Mutating a nanobody against a Paenibacillus DUF1048 protein

The target is a DUF1048 domain-containing protein from Paenibacillus, possibly a single domain of it. The site is mostly helical, with hydrophobic side chains lying among acidic ones.

Target sequence: MTLRDIFEGKKKWRAHVARVKALPREYQTVYAEIQKYLFKAGPAEVTEGNDLLAGILDLFEEGAGMGKGVLEVTGRDVAAFCDDLIKESSL

The binder is a 126-residue nanobody, numbered sequentially along its chain rather than by an antibody scheme.

Starting sequence: QVQLVESGGGLVQAGGSLRLSCAASGRSIFFYAMGWFRQAQGKEREFVATIKRSGGSTYYTNSVKGRFTISRDDATNTVYLQMNSLKPEDTAIYYCAATFLGSNEILDEESQYHYWGQGTQVTVSS

Every structure and binding outcome here is computed, not measured. Mutations are always in the binder, and each mutant is compared with the current lead, initially the starting design.

The S103T+H114K mutant is built from the starting design, and is predicted to be the weaker binder. In the binder's CDR3, S103 hydrogen-bonds to target D84 and H114 rests against target M66. The mutant cannot be placed reliably on the target, so its contacts are unknown and neither mutation can be singled out.

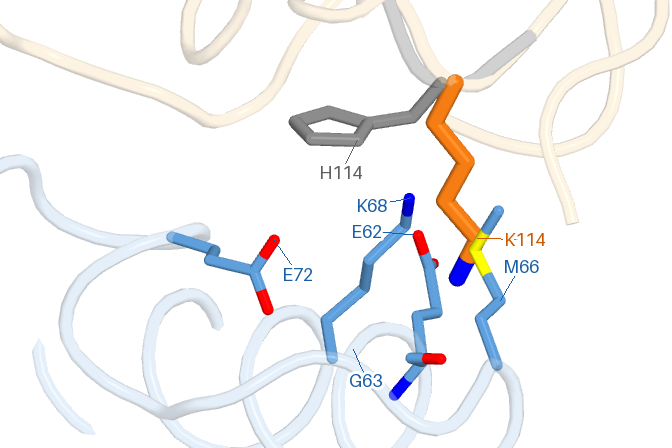
H114K near target E62, M66 and K68, with the mutant laid onto the earlier pose, the old side chain gray, the new one orange and target residues blue. The close-ups each come from a single predicted structure, whose polar contacts are dashed; the discussion ignores those that don't recur across predictions.

The thing to know about Y32L+S54T+Y115L is that it greatly weakens the predicted interaction. Binder Y32 in CDR1 and Y115 in CDR3 both hydrogen-bond to target E62, while covering target L59 and M66 respectively. Binder S54 in CDR2 touches target D84. No dependable pose emerges, but leucine cannot supply either hydrogen bond, which may contribute.

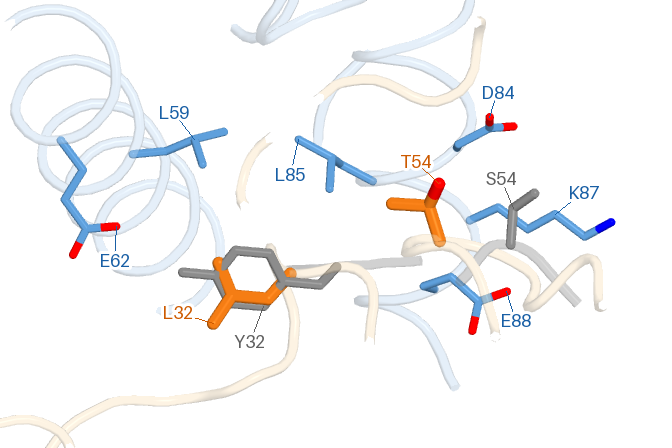
S54T and Y32L with target L59, E62, D84 and L85.

The affinity of F100W+L101I is estimated to be far lower than the current lead's. In CDR3, binder F100 lies across target L59, E62, G63, M66 and V73, with binder L101 against target E72. The mutant's placement is uncertain. Tryptophan may be too bulky here, though the branched isoleucine could also be responsible.

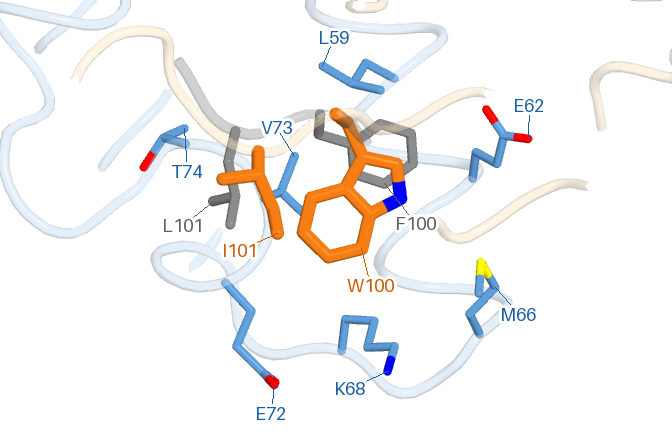
F100W and L101I with target L59, M66, E72 and V73.

The S54D mutation severely compromises predicted affinity. It replaces a binder serine touching target D84 with a carboxylate. There is no trustworthy pose to inspect, but repulsion from target D84 and nearby E88 is a reasonable inference, as is poor tolerance of a larger side chain.

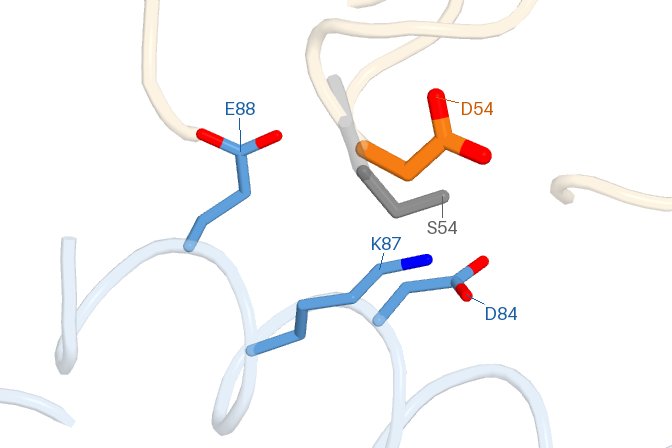
S54D with target D84, K87 and E88.

With F100Y+L101Y, expected affinity falls sharply. The mutant gives the binder a hydroxyl on the ring that covers target L59, M66 and V73, and a large aromatic in place of the leucine beside target E72. Again the pose is unresolved, so crowding is only a guess. The starting design remains the lead.

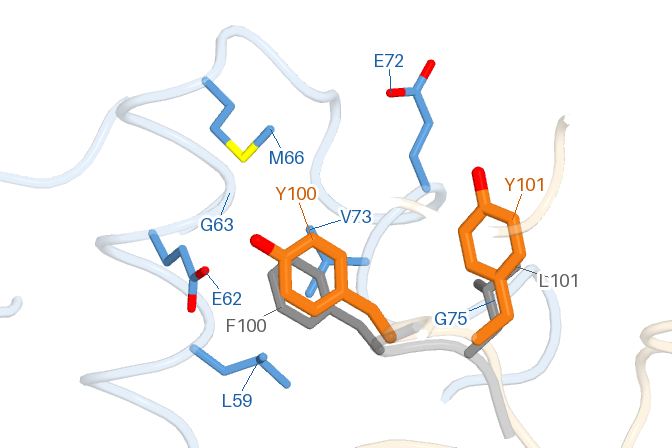
F100Y and L101Y with target L59, M66, E72 and V73.

Made from that lead, F30R+S54G is predicted to be a much stronger binder. In CDR1, binder F30 lies against target L52, L85, E88 and S89, whereas R30 hydrogen-bonds to the backbone of L85. Binder F31 now reaches target L52, and binder G54 only grazes target D84, K87 and E88. Adding positive charge and removing a side chain may both suit this acidic area, but their effects are not separated. This mutant becomes the current lead.

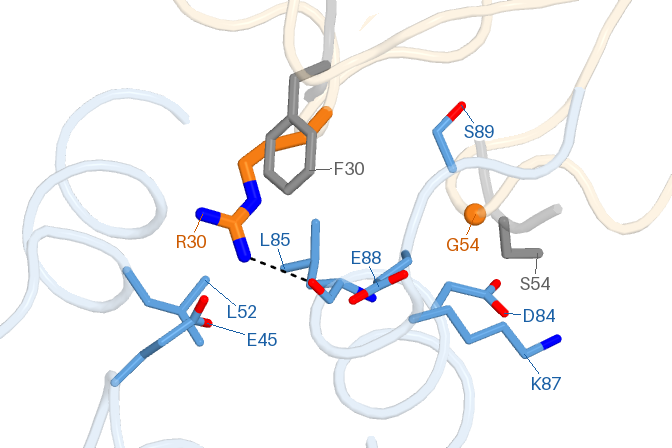
F30R and S54G with target L52, D84, L85 and E88.

What matters about G55R+S103P+Y115W is that it strengthens the modelled interaction. In the current lead, binder G55 (CDR2) and S103 make no lasting target contact. The new P103 sits against target G75 and may stiffen CDR3, while W115 trades the tyrosine's hydrogen bond to target E62 for side-chain packing against it. Binder R55 comes close to target K87, a like charge, which hardly explains a gain. All three are carried forward without individual credit.

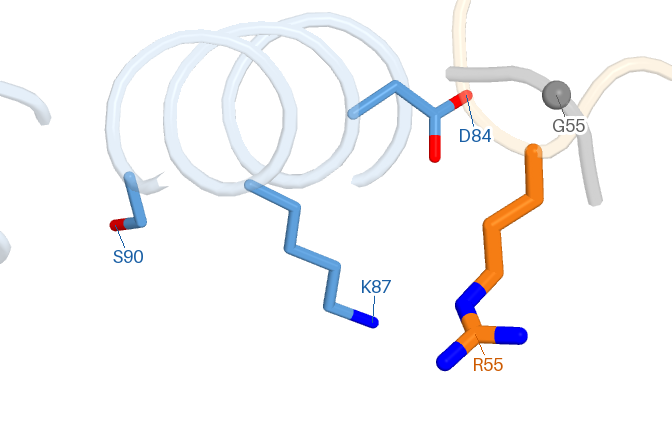
G55R with target D84, K87 and S90.

For R53S+R55W+L101A, estimated affinity is lower than the current lead's. Binder R53 in CDR2 hydrogen-bonds to the backbone of target V73 and leans on F81, whereas serine merely brushes D84 and E88. Binder W55 rests against target K87 without the charge conflict, but A101 loses the leucine's contact with target K68. The backbone hydrogen bond from binder G102 to target E72 also goes. The two shortened side chains plausibly cost more than tryptophan returns.

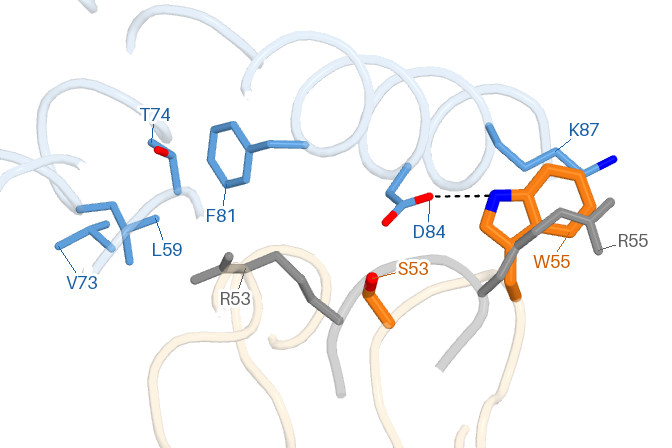
R53S and R55W with target V73, F81, D84 and K87.

The G102D mutation greatly reduces predicted affinity. Binder G102 in CDR3 forms backbone-to-backbone hydrogen bonds with target E72 and V73. Aspartate keeps the E72 bond and touches target G75, but loses the V73 bond, while binder L101 leaves target K68 and binder P103 leaves G75. A side chain here seems to disturb the close backbone fit, and negative charge near E72 may add to the cost.

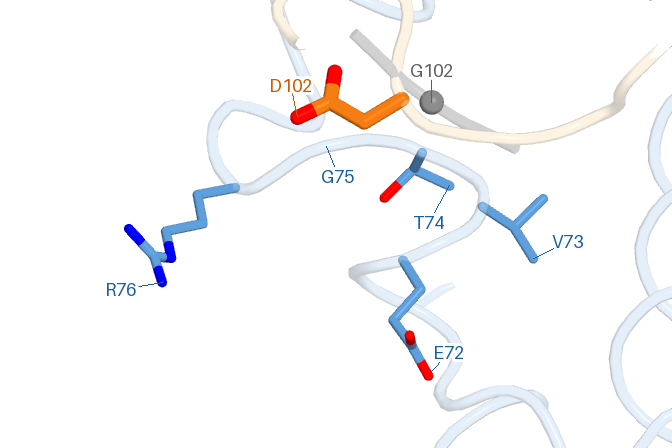
G102D with target E72, V73 and G75.

As for R30Y, it weakens predicted affinity. Binder Y30 retains a hydrogen bond to the target L85 backbone and adds packing against L85 and K87. Elsewhere, binder F31 loses target I56 and binder L101 loses target K68. The hydrogen bond alone is evidently not enough, and arginine's charge or flexibility may suit this acidic neighborhood better than a ring.

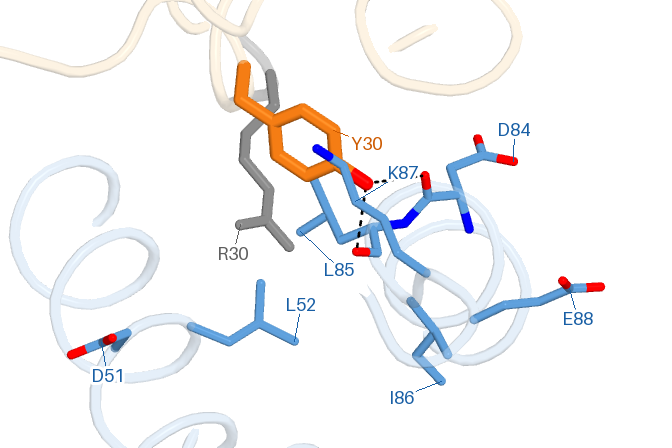
R30Y with target D84, L85, K87 and E88.

The F100V mutant, built on the current lead, is predicted to be the stronger binder. Binder V100 keeps the contacts with target L59, E62, G63 and M66, giving up K68 and V73. Binder W115 gains target M66, and binder R55 is no longer close to target K87. A compact hydrophobic side chain may let neighboring residues settle better, despite touching less of the target itself. This is the new lead.

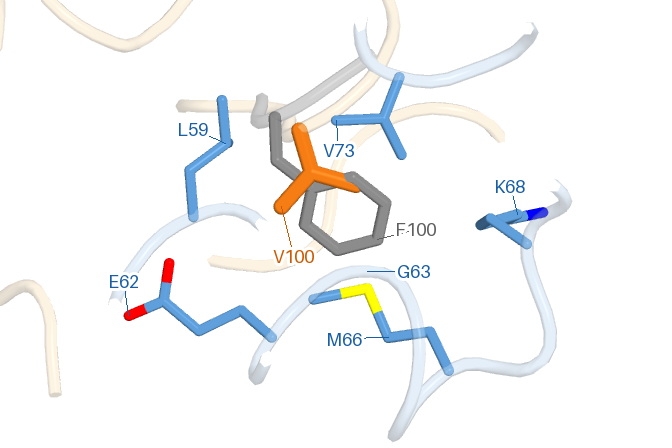
F100V with target L59, E62, G63 and M66.

The point about F31M+G54F+V100T is that it greatly weakens the predicted interaction. Binder M31 keeps target G55, I56 and L85 but exchanges L52 for L59. Binder F54 spreads over target F81, D84, L85 and E88, where glycine only skims D84, and binder R30 loses its hydrogen bond to L85. Binder T100 brings a hydroxyl to a largely hydrophobic spot and loses target M66. Any of the three could be responsible, and the added contact at binder position 54 does not rescue the mutant.

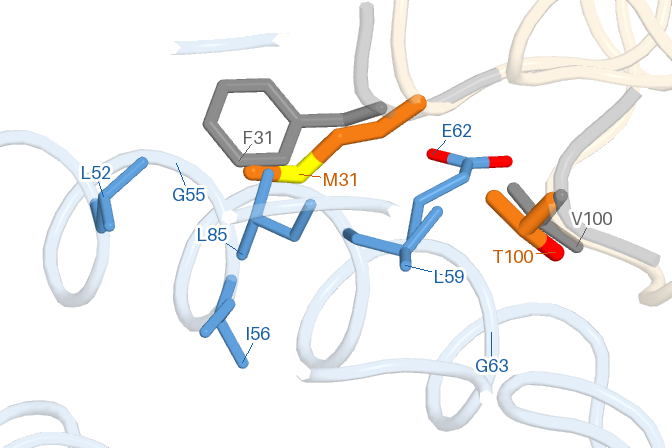
F31M and V100T with target L52, I56, L59 and L85.

The affinity of G102K is estimated to be below the current lead's. Binder K102 gains a salt bridge to target D84 and keeps the backbone bond to E72, but, like aspartate, loses the one to V73. Binder P103 also leaves target G75, and binder N104 loses its hydrogen bond to the target R76 backbone. Since both charges disrupt the same pairing, the likely requirement is glycine's small size or backbone freedom.

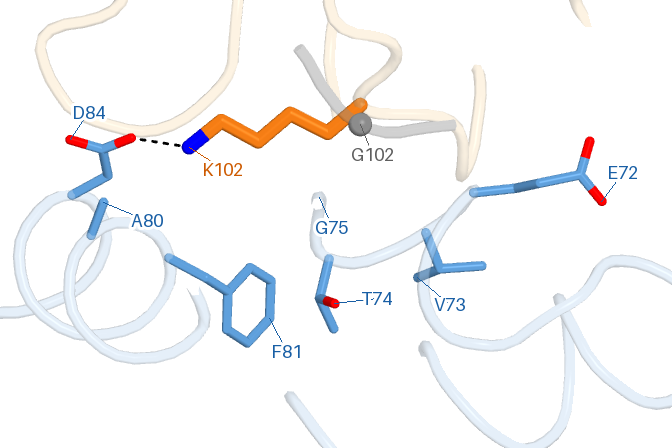
G102K with target E72, V73, G75 and D84.

The R27H+F31Y pair compromises predicted affinity. Binder R27 in CDR1 forms salt bridges with target D58 and E62; histidine still touches D58 and hydrogen-bonds to E62, but the salt bridges are gone. Binder Y31 keeps the phenylalanine's contacts and adds target L59, while binder Y32 loses its hold on E62. Weaker pairing with the acids is a plausible cause, though the new hydroxyl among hydrophobic residues may also matter.

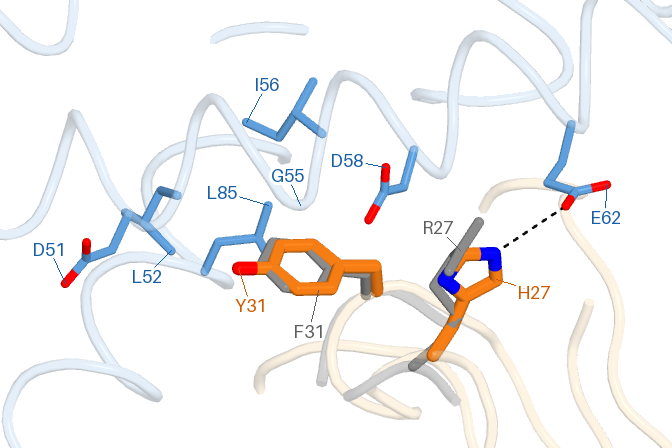
F31Y and R27H with target L52, I56, D58 and E62.

With V100D+N104L+W115H, modelled affinity drops steeply. Binder D100 forms a salt bridge with target K68, but sits near the like-charged E62 and gives up G63 and M66. Binder L104 still touches target R76 but loses the asparagine's hydrogen bond to its backbone. Binder H115 hydrogen-bonds to target E62 in place of the tryptophan's packing against E62 and M66. Together, the new polar contacts appear to be poor compensation for the lost hydrophobic cover.

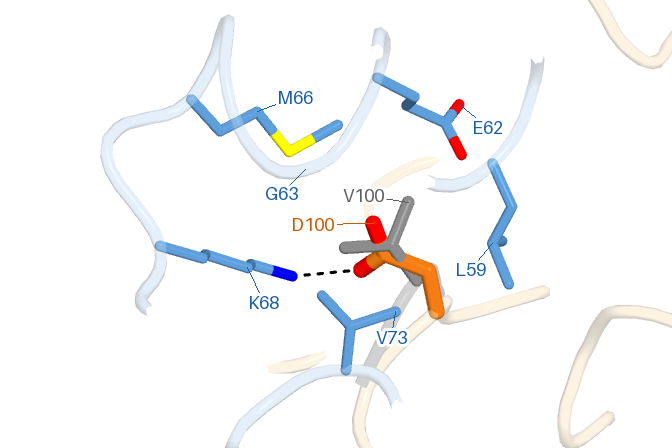
V100D with target L59, E62, M66 and K68.

The Y32W+R55K+P103F mutant, made from the current lead, is predicted to be the weaker binder. Binder R55 only grazes target L91, whereas K55 hydrogen-bonds to the backbones of target D83, D84 and I86. However, binder W32 loses the tyrosine's hydrogen bond to target E62 and its contact with L59, and binder F103 touches target E72 instead of G75. The links from binder R27 to target D58 and binder N104 to target R76 also weaken. These losses may outweigh whatever lysine offers.

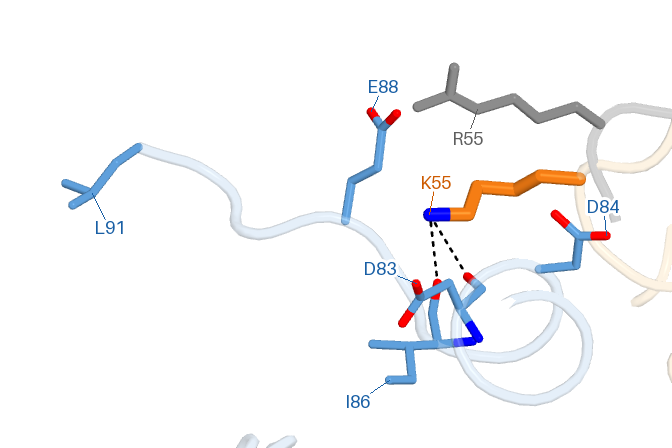
R55K with target D83, D84, I86 and E88.

The best design overall is F30R+S54G+G55R+F100V+S103P+Y115W. It has a confidently modelled interface and is predicted to bind far better than the starting design.

Final sequence: QVQLVESGGGLVQAGGSLRLSCAASGRSIRFYAMGWFRQAQGKEREFVATIKRGRGSTYYTNSVKGRFTISRDDATNTVYLQMNSLKPEDTAIYYCAATVLGPNEILDEESQYHWWGQGTQVTVSS

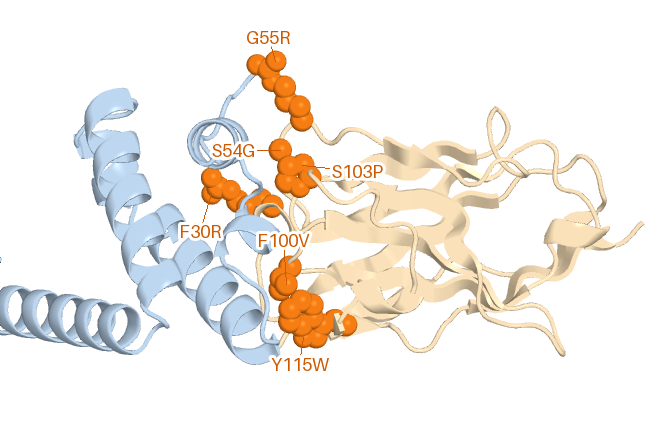
The final complex, with the target pale blue, the binder pale orange and the side chains that differ from the start as orange spheres.

For this target, the predictions favor compact hydrophobic contact bordered by positive and hydrogen-bonding groups. Binder V100 covers target L59, G63 and M66, with W115 and H114 also against M66, while binder F31 covers target L52, I56 and L85. Binder R27 and Y32 engage the acidic D58 and E62 pair, and binder R30 and R53 reach the target backbone at L85 and V73. In CDR3, G102 pairs with the backbone of target E72 and V73, flanked by binder L101, P103 and N104. Single mutations give the clearest support for valine at binder position 100, glycine at 102 and arginine at 30; the other preferences rest on contacts and combined mutations.

The predictions argue against a charged side chain at binder position 102 and an acid at 54, where glycine is part of the best design. Less directly, they discourage bulky or polar residues at 100 and replacing R27, Y32 or R53. They also caution against accepting a new salt bridge or extra packing at the expense of the existing backbone hydrogen bonds.